The starting design was an 87-residue helical minibinder, modelled with its first and third helices lying against an acyl carrier protein from Mycoplasmatota. Every structure and outcome below came from computational prediction, and none was tested at the bench.

Target sequence: MKKLIYDKLRSFTNKSFKDDDDIYSIGIDSLDFVELITDVEEKYKIEITDEELLKVKTVKDVVDLIESKLQK

Starting binder sequence: SEFYDRVVRDQARKAVREYRRADREFRRRGSLSERNIRTLIEIDEDFTRLIAILRSKGLSTRGALRAHRMFRAAVLILASRVAKAAQ

Folding the sequences together gives this model.
Amino acid sequence: MKKLIYDKLRSFTNKSFKDDDDIYSIGIDSLDFVELITDVEEKYKIEITDEELLKVKTVKDVVDLIESKLQK
Amino acid sequence: SEFYDRVVRDQARKAVREYRRADREFRRRGSLSERNIRTLIEIDEDFTRLIAILRSKGLSTRGALRAHRMFRAAVLILASRVAKAAQ
Repeated sequence: MKKLIYDKLRSFTNKSFKDDDDIYSIGIDSLDFVELITDVEEKYKIEITDEELLKVKTVKDVVDLIESKLQK
Repeated sequence: SEFYDRVVRDQARKAVREYRRADREFRRRGSLSERNIRTLIEIDEDFTRLIAILRSKGLSTRGALRAHRMFRAAVLILASRVAKAAQ
């Protein structure tokens, strides 16, 4: 999962980034982020709420959020 | 319907363009003009009306709902960031 999310993020930016980076400091905007989330929701048949999206700060938070939805 | 497929595509493209204009303003100035705020609200209302029309005609709403969901969530995140910058 982490590799897939990192590969998707790289499709939106050529900046390097790592787990602790703020998601909006790496050359993507919230529309890019929401597009990634929507693609994941459709592929894995999960739902991520707006409240959950607002809590995301870092690249790691994105990975953790998606993985938590897939474990159940 | 090819006509409504084009309408949905054009609305989605407009939403992306206007969202990014607002995002560039925020990144540059730390705030949003009334014009950009009004435009984003109008686009949200346009999505709602388009979806209602598609439903009334028995047409698929899947593409419009996806685009509206993406736009609304992106705007919500931007609005949250704007509110925090004003503190």

On helix 1, the binder's Val16, Tyr19 and Arg20 gathered around the target's Leu31. Tyr19 also hydrogen bonded to the target's Ser30, and Arg20 paired with its Asp29 and Asp32. Helix 3 laid Met70, Ala73, Ala74, Leu76 and Ile77 across a surface that included the target's Tyr24, Leu31, Phe33, Val34 and Leu54. The binder's Arg66 and Arg69 met the acidic residues alongside, namely Asp39, Glu41, Glu42 and Asp50.

Each variant carried one binder substitution and was compared with the reference, meaning the best design up to that point.

M70I, in helix 3, improved predicted binding. Methionine had rested on the target's Val34, Glu35 and Thr38, while isoleucine kept to Val34 and Glu35. The binder's Ile77 gained contact with the target's Leu54, and the backbone hydrogen bond from Ala74 to Ser30 disappeared. A stiffer, branched side chain may have seated the helix better, though the contacts alone did not settle it. This variant became the reference.

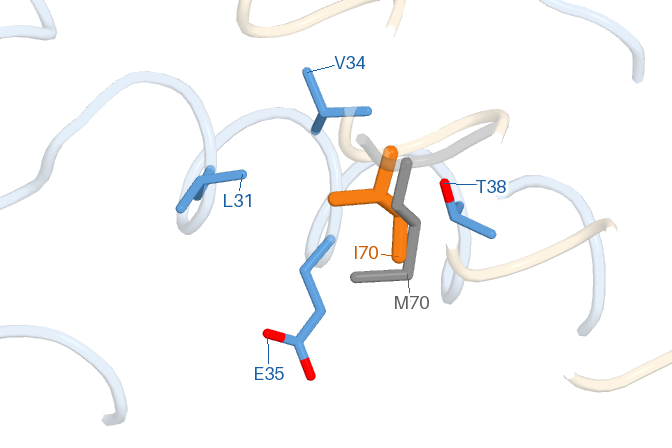
M70I beside the target's Leu31, Val34, Glu35 and Thr38, with the old side chain gray, the new one orange and target residues blue. Each close-up shows one of several predicted models, with close polar atoms joined by dashes; the discussion ignores those that don't recur across predictions.

With S80A, further along helix 3, predicted binding was unchanged. Serine and alanine both only grazed the target's Leu54, so the hydroxyl apparently contributed little. Like the other neutral substitutions, it was not carried forward.

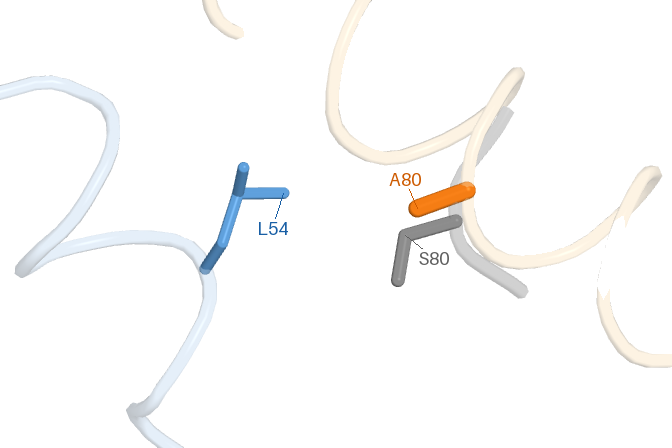
S80A next to the target's Leu54.

T48A also left predicted affinity where it was. This position lay in helix 2, and neither side chain made lasting contact with the target, so there was no direct interaction to lose.

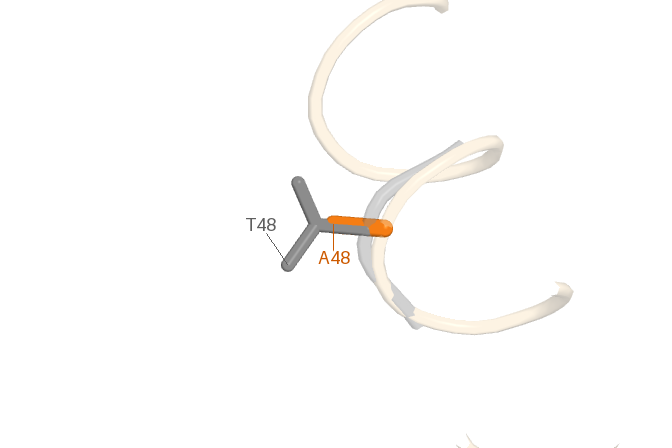
T48A, with no target residue near enough to be drawn.

The V16F variant was predicted to bind about as well as the reference. Phenylalanine leaned on the target's Leu31 just as valine had, without reaching a new partner. Elsewhere, the binder's Tyr19 lost its hydrogen bond to Ser30, Arg66 came off Thr38 and Ile77 came off Tyr24. The ring was accommodated, but its bulk brought no evident benefit.

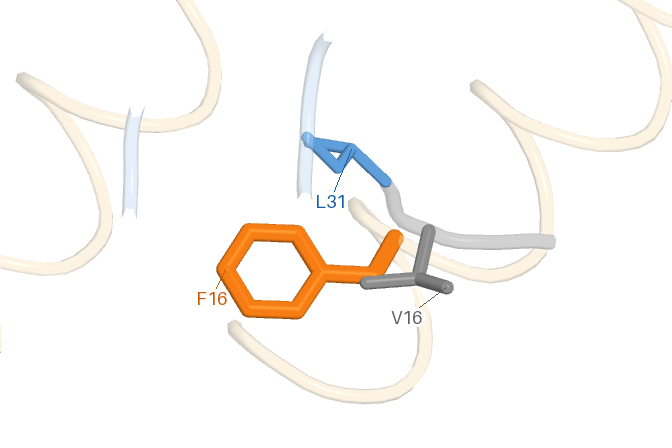
V16F against the target's Leu31.

A74I made no real difference to predicted binding. Alanine sat on the target's Ser30 and Leu31, and isoleucine extended that to Val34. The binder's Leu76 picked up Leu54, and Arg81 formed a hydrogen bond to Ser30. However, Tyr19 and Arg20 both lost their hold on Leu31, and Tyr19 its bond to Ser30, so gains on helix 3 may have been cancelled by losses on helix 1.

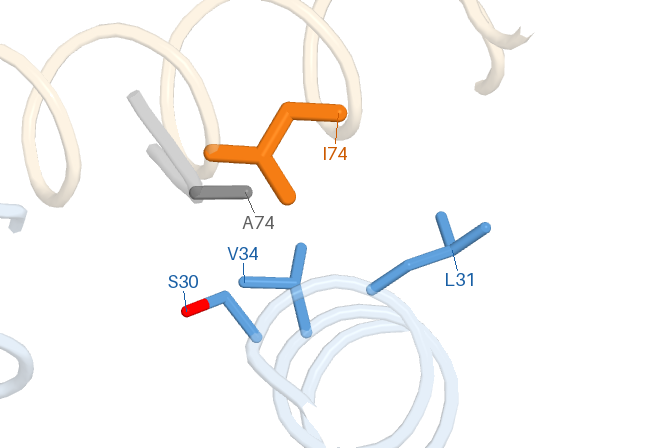
A74I among the target's Ser30, Leu31 and Val34.

Predicted affinity held steady with R72K. In the reference, this helix 3 arginine formed a salt bridge with the target's Asp50, whereas lysine found no stable partner. That bridge was probably worth little, as is common for ion pairs that compete with water, although the retained positive charge may also have helped.

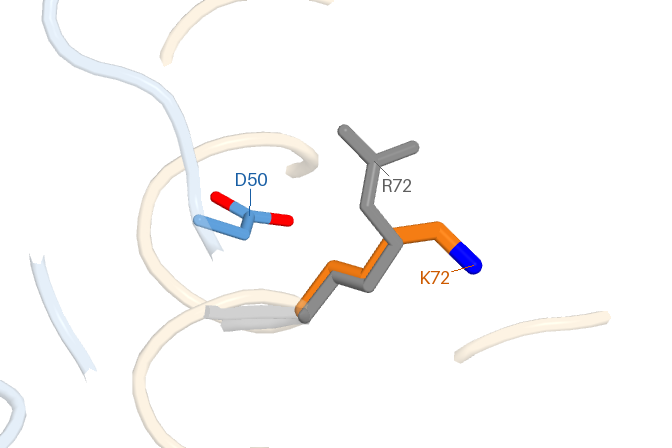
R72K near the target's Asp50.

For R62Q, predicted binding was again unchanged. The arginine had only brushed the target's Glu42, and glutamine made no persistent contact. A charge this far out on helix 3 seemed dispensable.

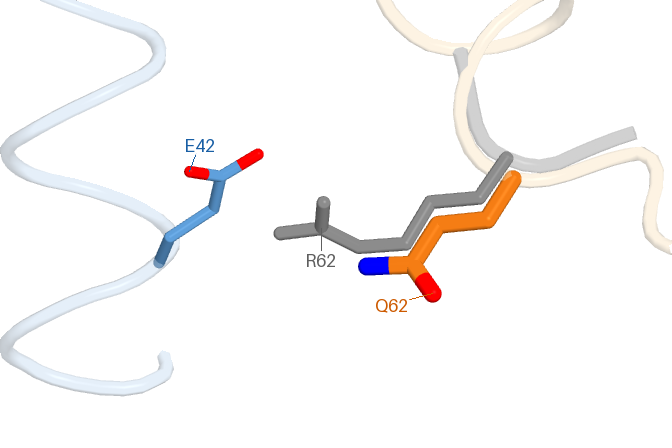
R62Q near the target's Glu42.

R20K neither raised nor lowered predicted affinity. Lysine preserved the salt bridges to the target's Asp29 and Asp32 but gave up arginine's packing on Leu31. Meanwhile the binder's Tyr19 touched Asp29, Arg27 bonded to the backbone of Ile28, and Ala74 recovered its backbone bond to Ser30. Either positive side chain appeared to suit this pair of aspartates.

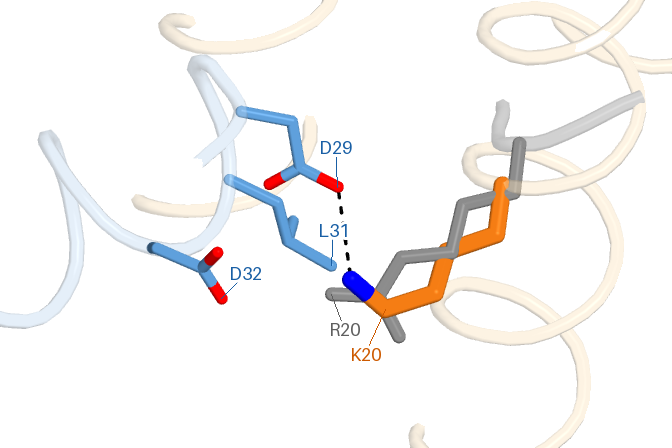
R20K with the target's Asp29, Leu31 and Asp32.

Y19Q reduced predicted binding. Glutamine kept both the hydrogen bond to the target's Ser30 and the contact with Leu31. The binder's Ile70 lost Glu35 and Ile77 lost Leu54, while Arg66 gained packing on Glu42, Leu76 gained Leu54 and Ala74 bonded to Ser30. A polar amide is a poorer cover for a leucine than an aromatic ring, which suggested that nonpolar surface mattered more here than the hydrogen bond.

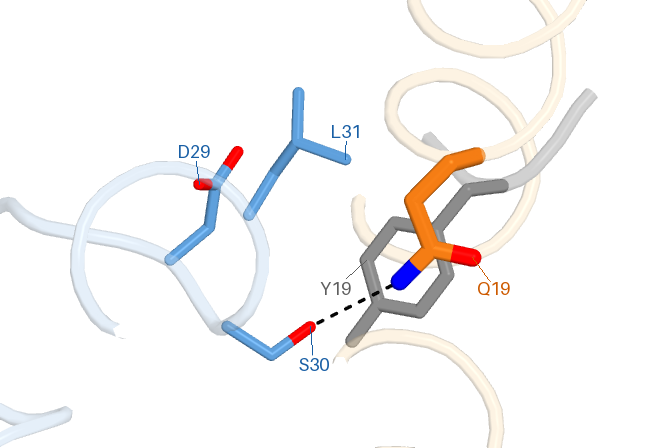
Y19Q beside the target's Asp29, Ser30 and Leu31.

Y19M, at the same position, was predicted to bind on a par with the reference. Methionine stayed on the target's Leu31 and dropped the bond to Ser30. The binder's Arg27 bonded to the backbone at Tyr24 and Ile28, Arg66 packed against Glu42, and Ile70 lost Glu35. Taken with the glutamine result, this pointed to a need for a hydrophobic side chain, with the hydroxyl optional.

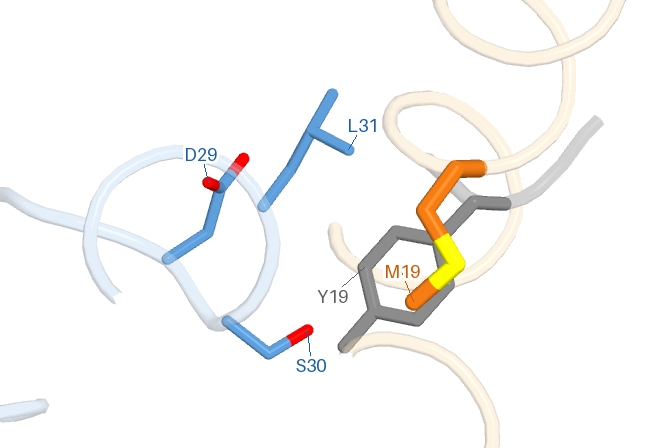
Y19M beside the target's Asp29, Ser30 and Leu31.

V16A left predicted binding unchanged. Alanine scarcely reached the target's Leu31, which valine had packed against. Since neither enlarging nor shrinking this residue had mattered, it was probably a minor part of the cluster around that leucine.

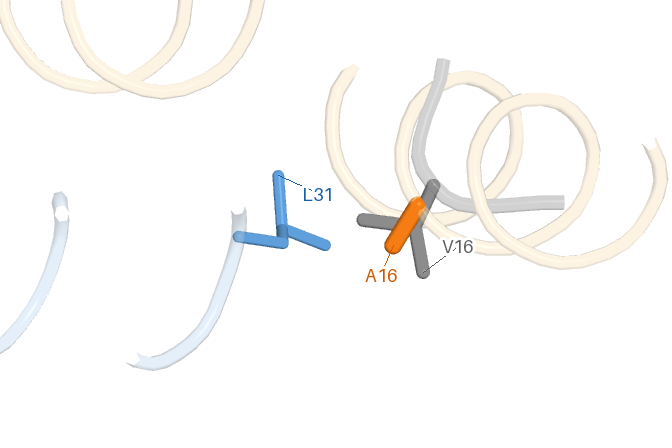
V16A near the target's Leu31.

With I77V, predicted affinity fell. Isoleucine had spanned the target's Tyr24, Ser30, Phe33 and Leu54. Valine, one carbon shorter, held Tyr24 and Ser30 but no longer reached Phe33 or Leu54, and the return of the Ala74 backbone bond to Ser30 did not compensate. The likely cause was an underfilled hydrophobic pocket.

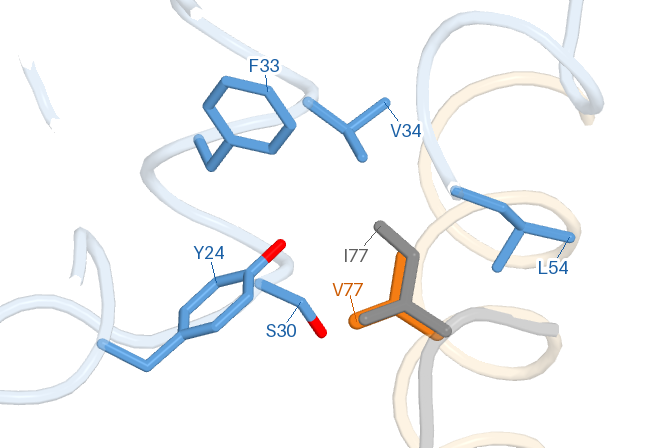
I77V among the target's Tyr24, Ser30, Phe33, Val34 and Leu54.

The L76H variant was predicted to bind much like the reference. Leucine had lain against the target's Asp50, and histidine added a hydrogen bond to it along with packing on Leu54. The binder's Arg69 gained Thr38, but Arg66 lost it, Tyr19 lost its bond to Ser30 and Ile77 lost Tyr24. A polar ring seemed acceptable beside this acidic residue, with the local gains perhaps offset elsewhere.

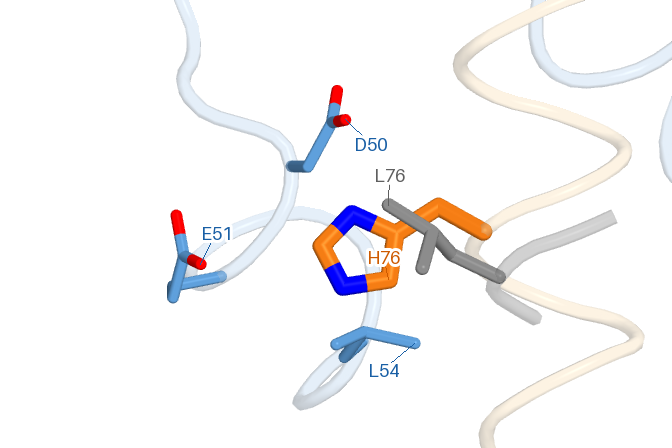
L76H with the target's Asp50, Glu51 and Leu54.

S80T produced no clear shift in predicted binding. Threonine, with its extra methyl group, made proper contact with the target's Leu54 where serine had only skimmed it, and the binder's Leu76 reached Leu54 too. Extra packing at this edge evidently counted for little.

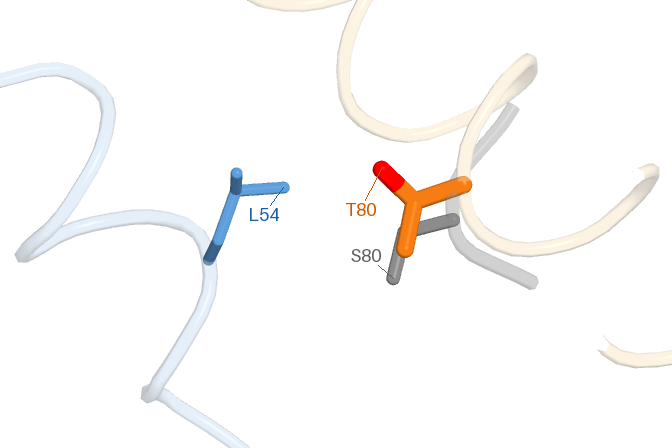
S80T next to the target's Leu54.

Predicted affinity also stayed level with R62A. Alanine lost arginine's glancing contact with the target's Glu42. Together with R62Q, this indicated that neither charge nor length was needed at this position.

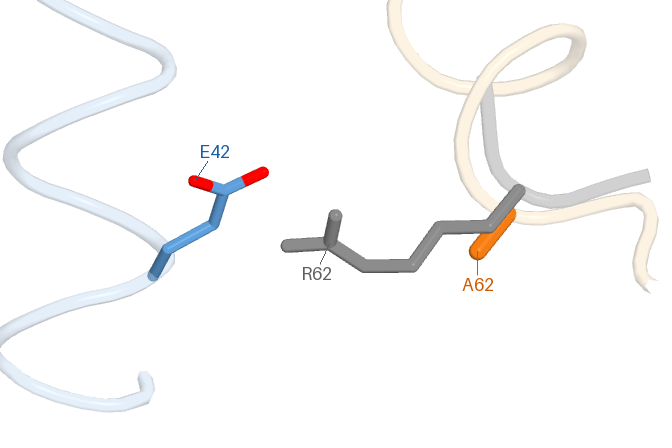
R62A near the target's Glu42.

R66Y, one helical turn further in, was predicted to bind worse. Arginine had packed on the target's Thr38 and formed salt bridges with Asp39 and Glu42. Tyrosine packed on Thr38 and Glu42 and hydrogen bonded to Asp39, so the partners were the same but the charge pairing was gone. A neutral ring was presumably a poor replacement for a cation between neighbouring carboxylates.

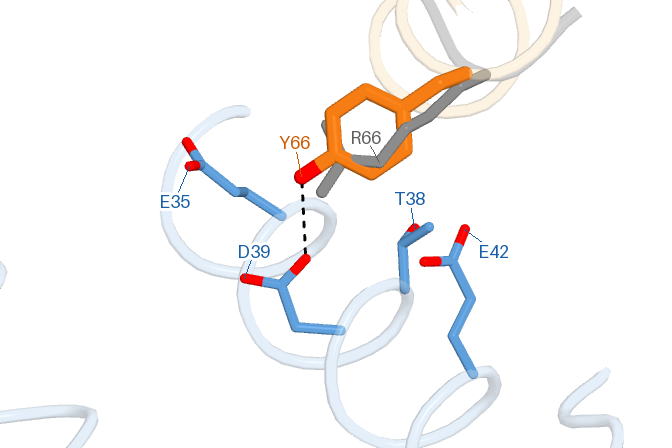
R66Y facing the target's Glu35, Thr38, Asp39 and Glu42.

A73F reduced predicted binding by a large margin. Alanine had sat on the target's Val34, and phenylalanine reached on to Asp50 and Leu53. The surroundings shifted too. The binder's Tyr19 traded its hydrogen bond to Ser30 for plain packing, Arg66 left Thr38 and paired with Glu35, Leu76 met Leu54, and Asp23 moved away from Asp29. Despite the added contacts, the ring was probably too large for a spot where helix 3 ran close to the target, and it may have shielded Asp50 from water.

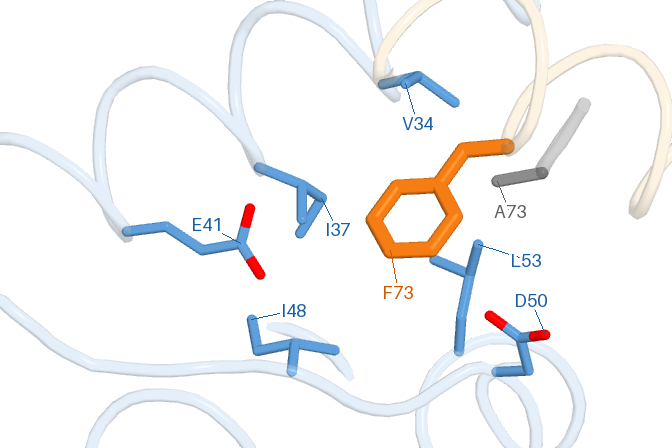
A73F among the target's Val34, Ile37, Glu41, Ile48, Asp50 and Leu53.

With Y19F, predicted affinity rose. Removing the hydroxyl ended the hydrogen bond to the target's Ser30, and the ring now lay on Asp29 as well as Leu31. The binder's Ile70 took up contact with Leu31 as Arg20 let go of it, and Arg27 bonded to the backbone at Tyr24 and Ile28. Those backbone bonds had also appeared with Y19M, so they were unlikely to be the whole explanation. Phenylalanine plausibly combined the broad face of tyrosine with the nonpolar character of methionine, and glutamine had offered neither. This variant, carrying M70I and Y19F, became the reference.

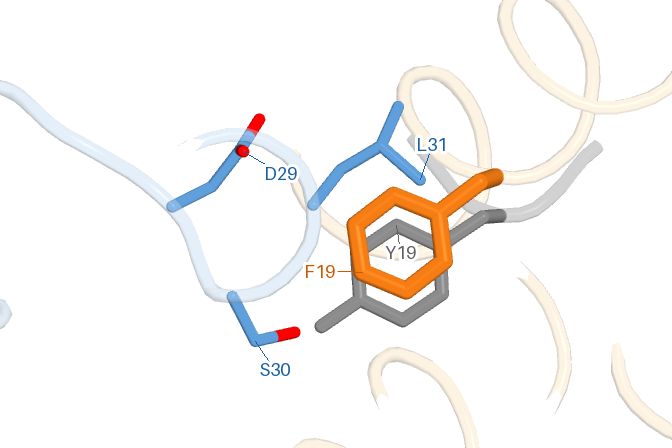
Y19F beside the target's Asp29, Ser30 and Leu31.

On that background, S80D left predicted binding unchanged. Aspartate packed against the target's Leu54, which serine had hardly touched. Even a negative charge was tolerated, consistent with a position at the fringe of the interface.

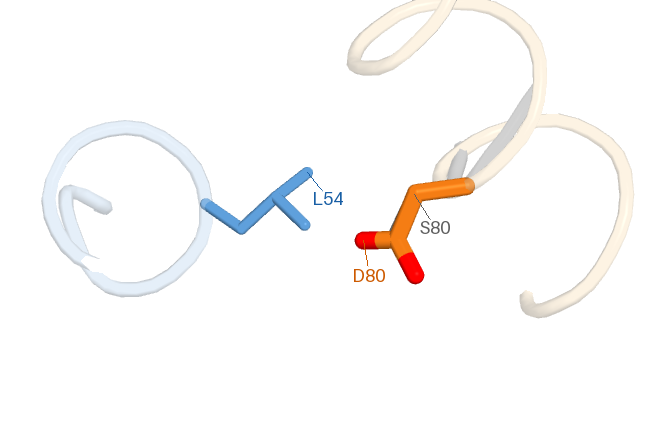
S80D next to the target's Leu54.

The best design overall was therefore the one with M70I and Y19F. It was predicted to bind far better than the starting design, and its interface was modelled with confidence.

Final binder sequence: SEFYDRVVRDQARKAVREFRRADREFRRRGSLSERNIRTLIEIDEDFTRLIAILRSKGLSTRGALRAHRIFRAAVLILASRVAKAAQ

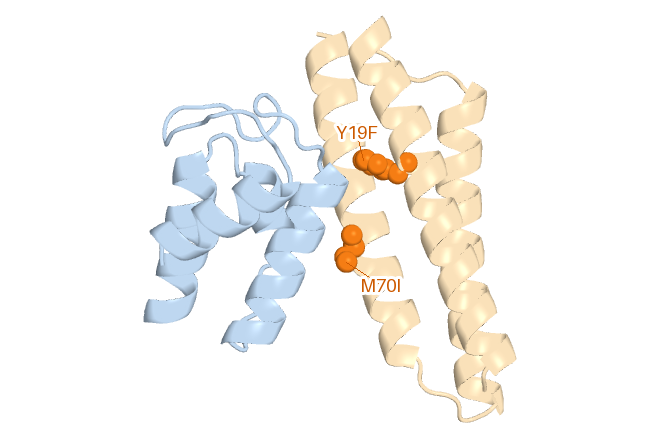
The whole final complex, with the target pale blue, the binder pale orange and the side chains that differ from the start as orange spheres.

For this target, the predictions favored a closely fitted hydrophobic core flanked by positive charge. The preferred core had a nonpolar aromatic ring at binder position 19 over the target's Leu31, and isoleucine at 70 against Leu31, Val34, Glu35 and Thr38. It also had a small residue at 73 over Val34, and a side chain at 77 long enough to reach Phe33 and Leu54, as isoleucine did.

Around that core, arginine was favored at binder position 66, facing the target's Asp39 and Glu42, and either arginine or lysine served at 20, facing Asp29 and Asp32. The binder's Arg69 still paired with Glu41 in the final model, but it was never varied. Positions 16, 48, 62, 72, 74, 76 and 80 accepted the substitutions tried without a predicted gain.

The predictions argued above all against a bulky ring at 73, and also against a polar amide at 19, a shorter side chain at 77 and trading the charge at 66 for a neutral ring. Adding contacts or hydrogen bonds was not enough by itself to improve predicted binding.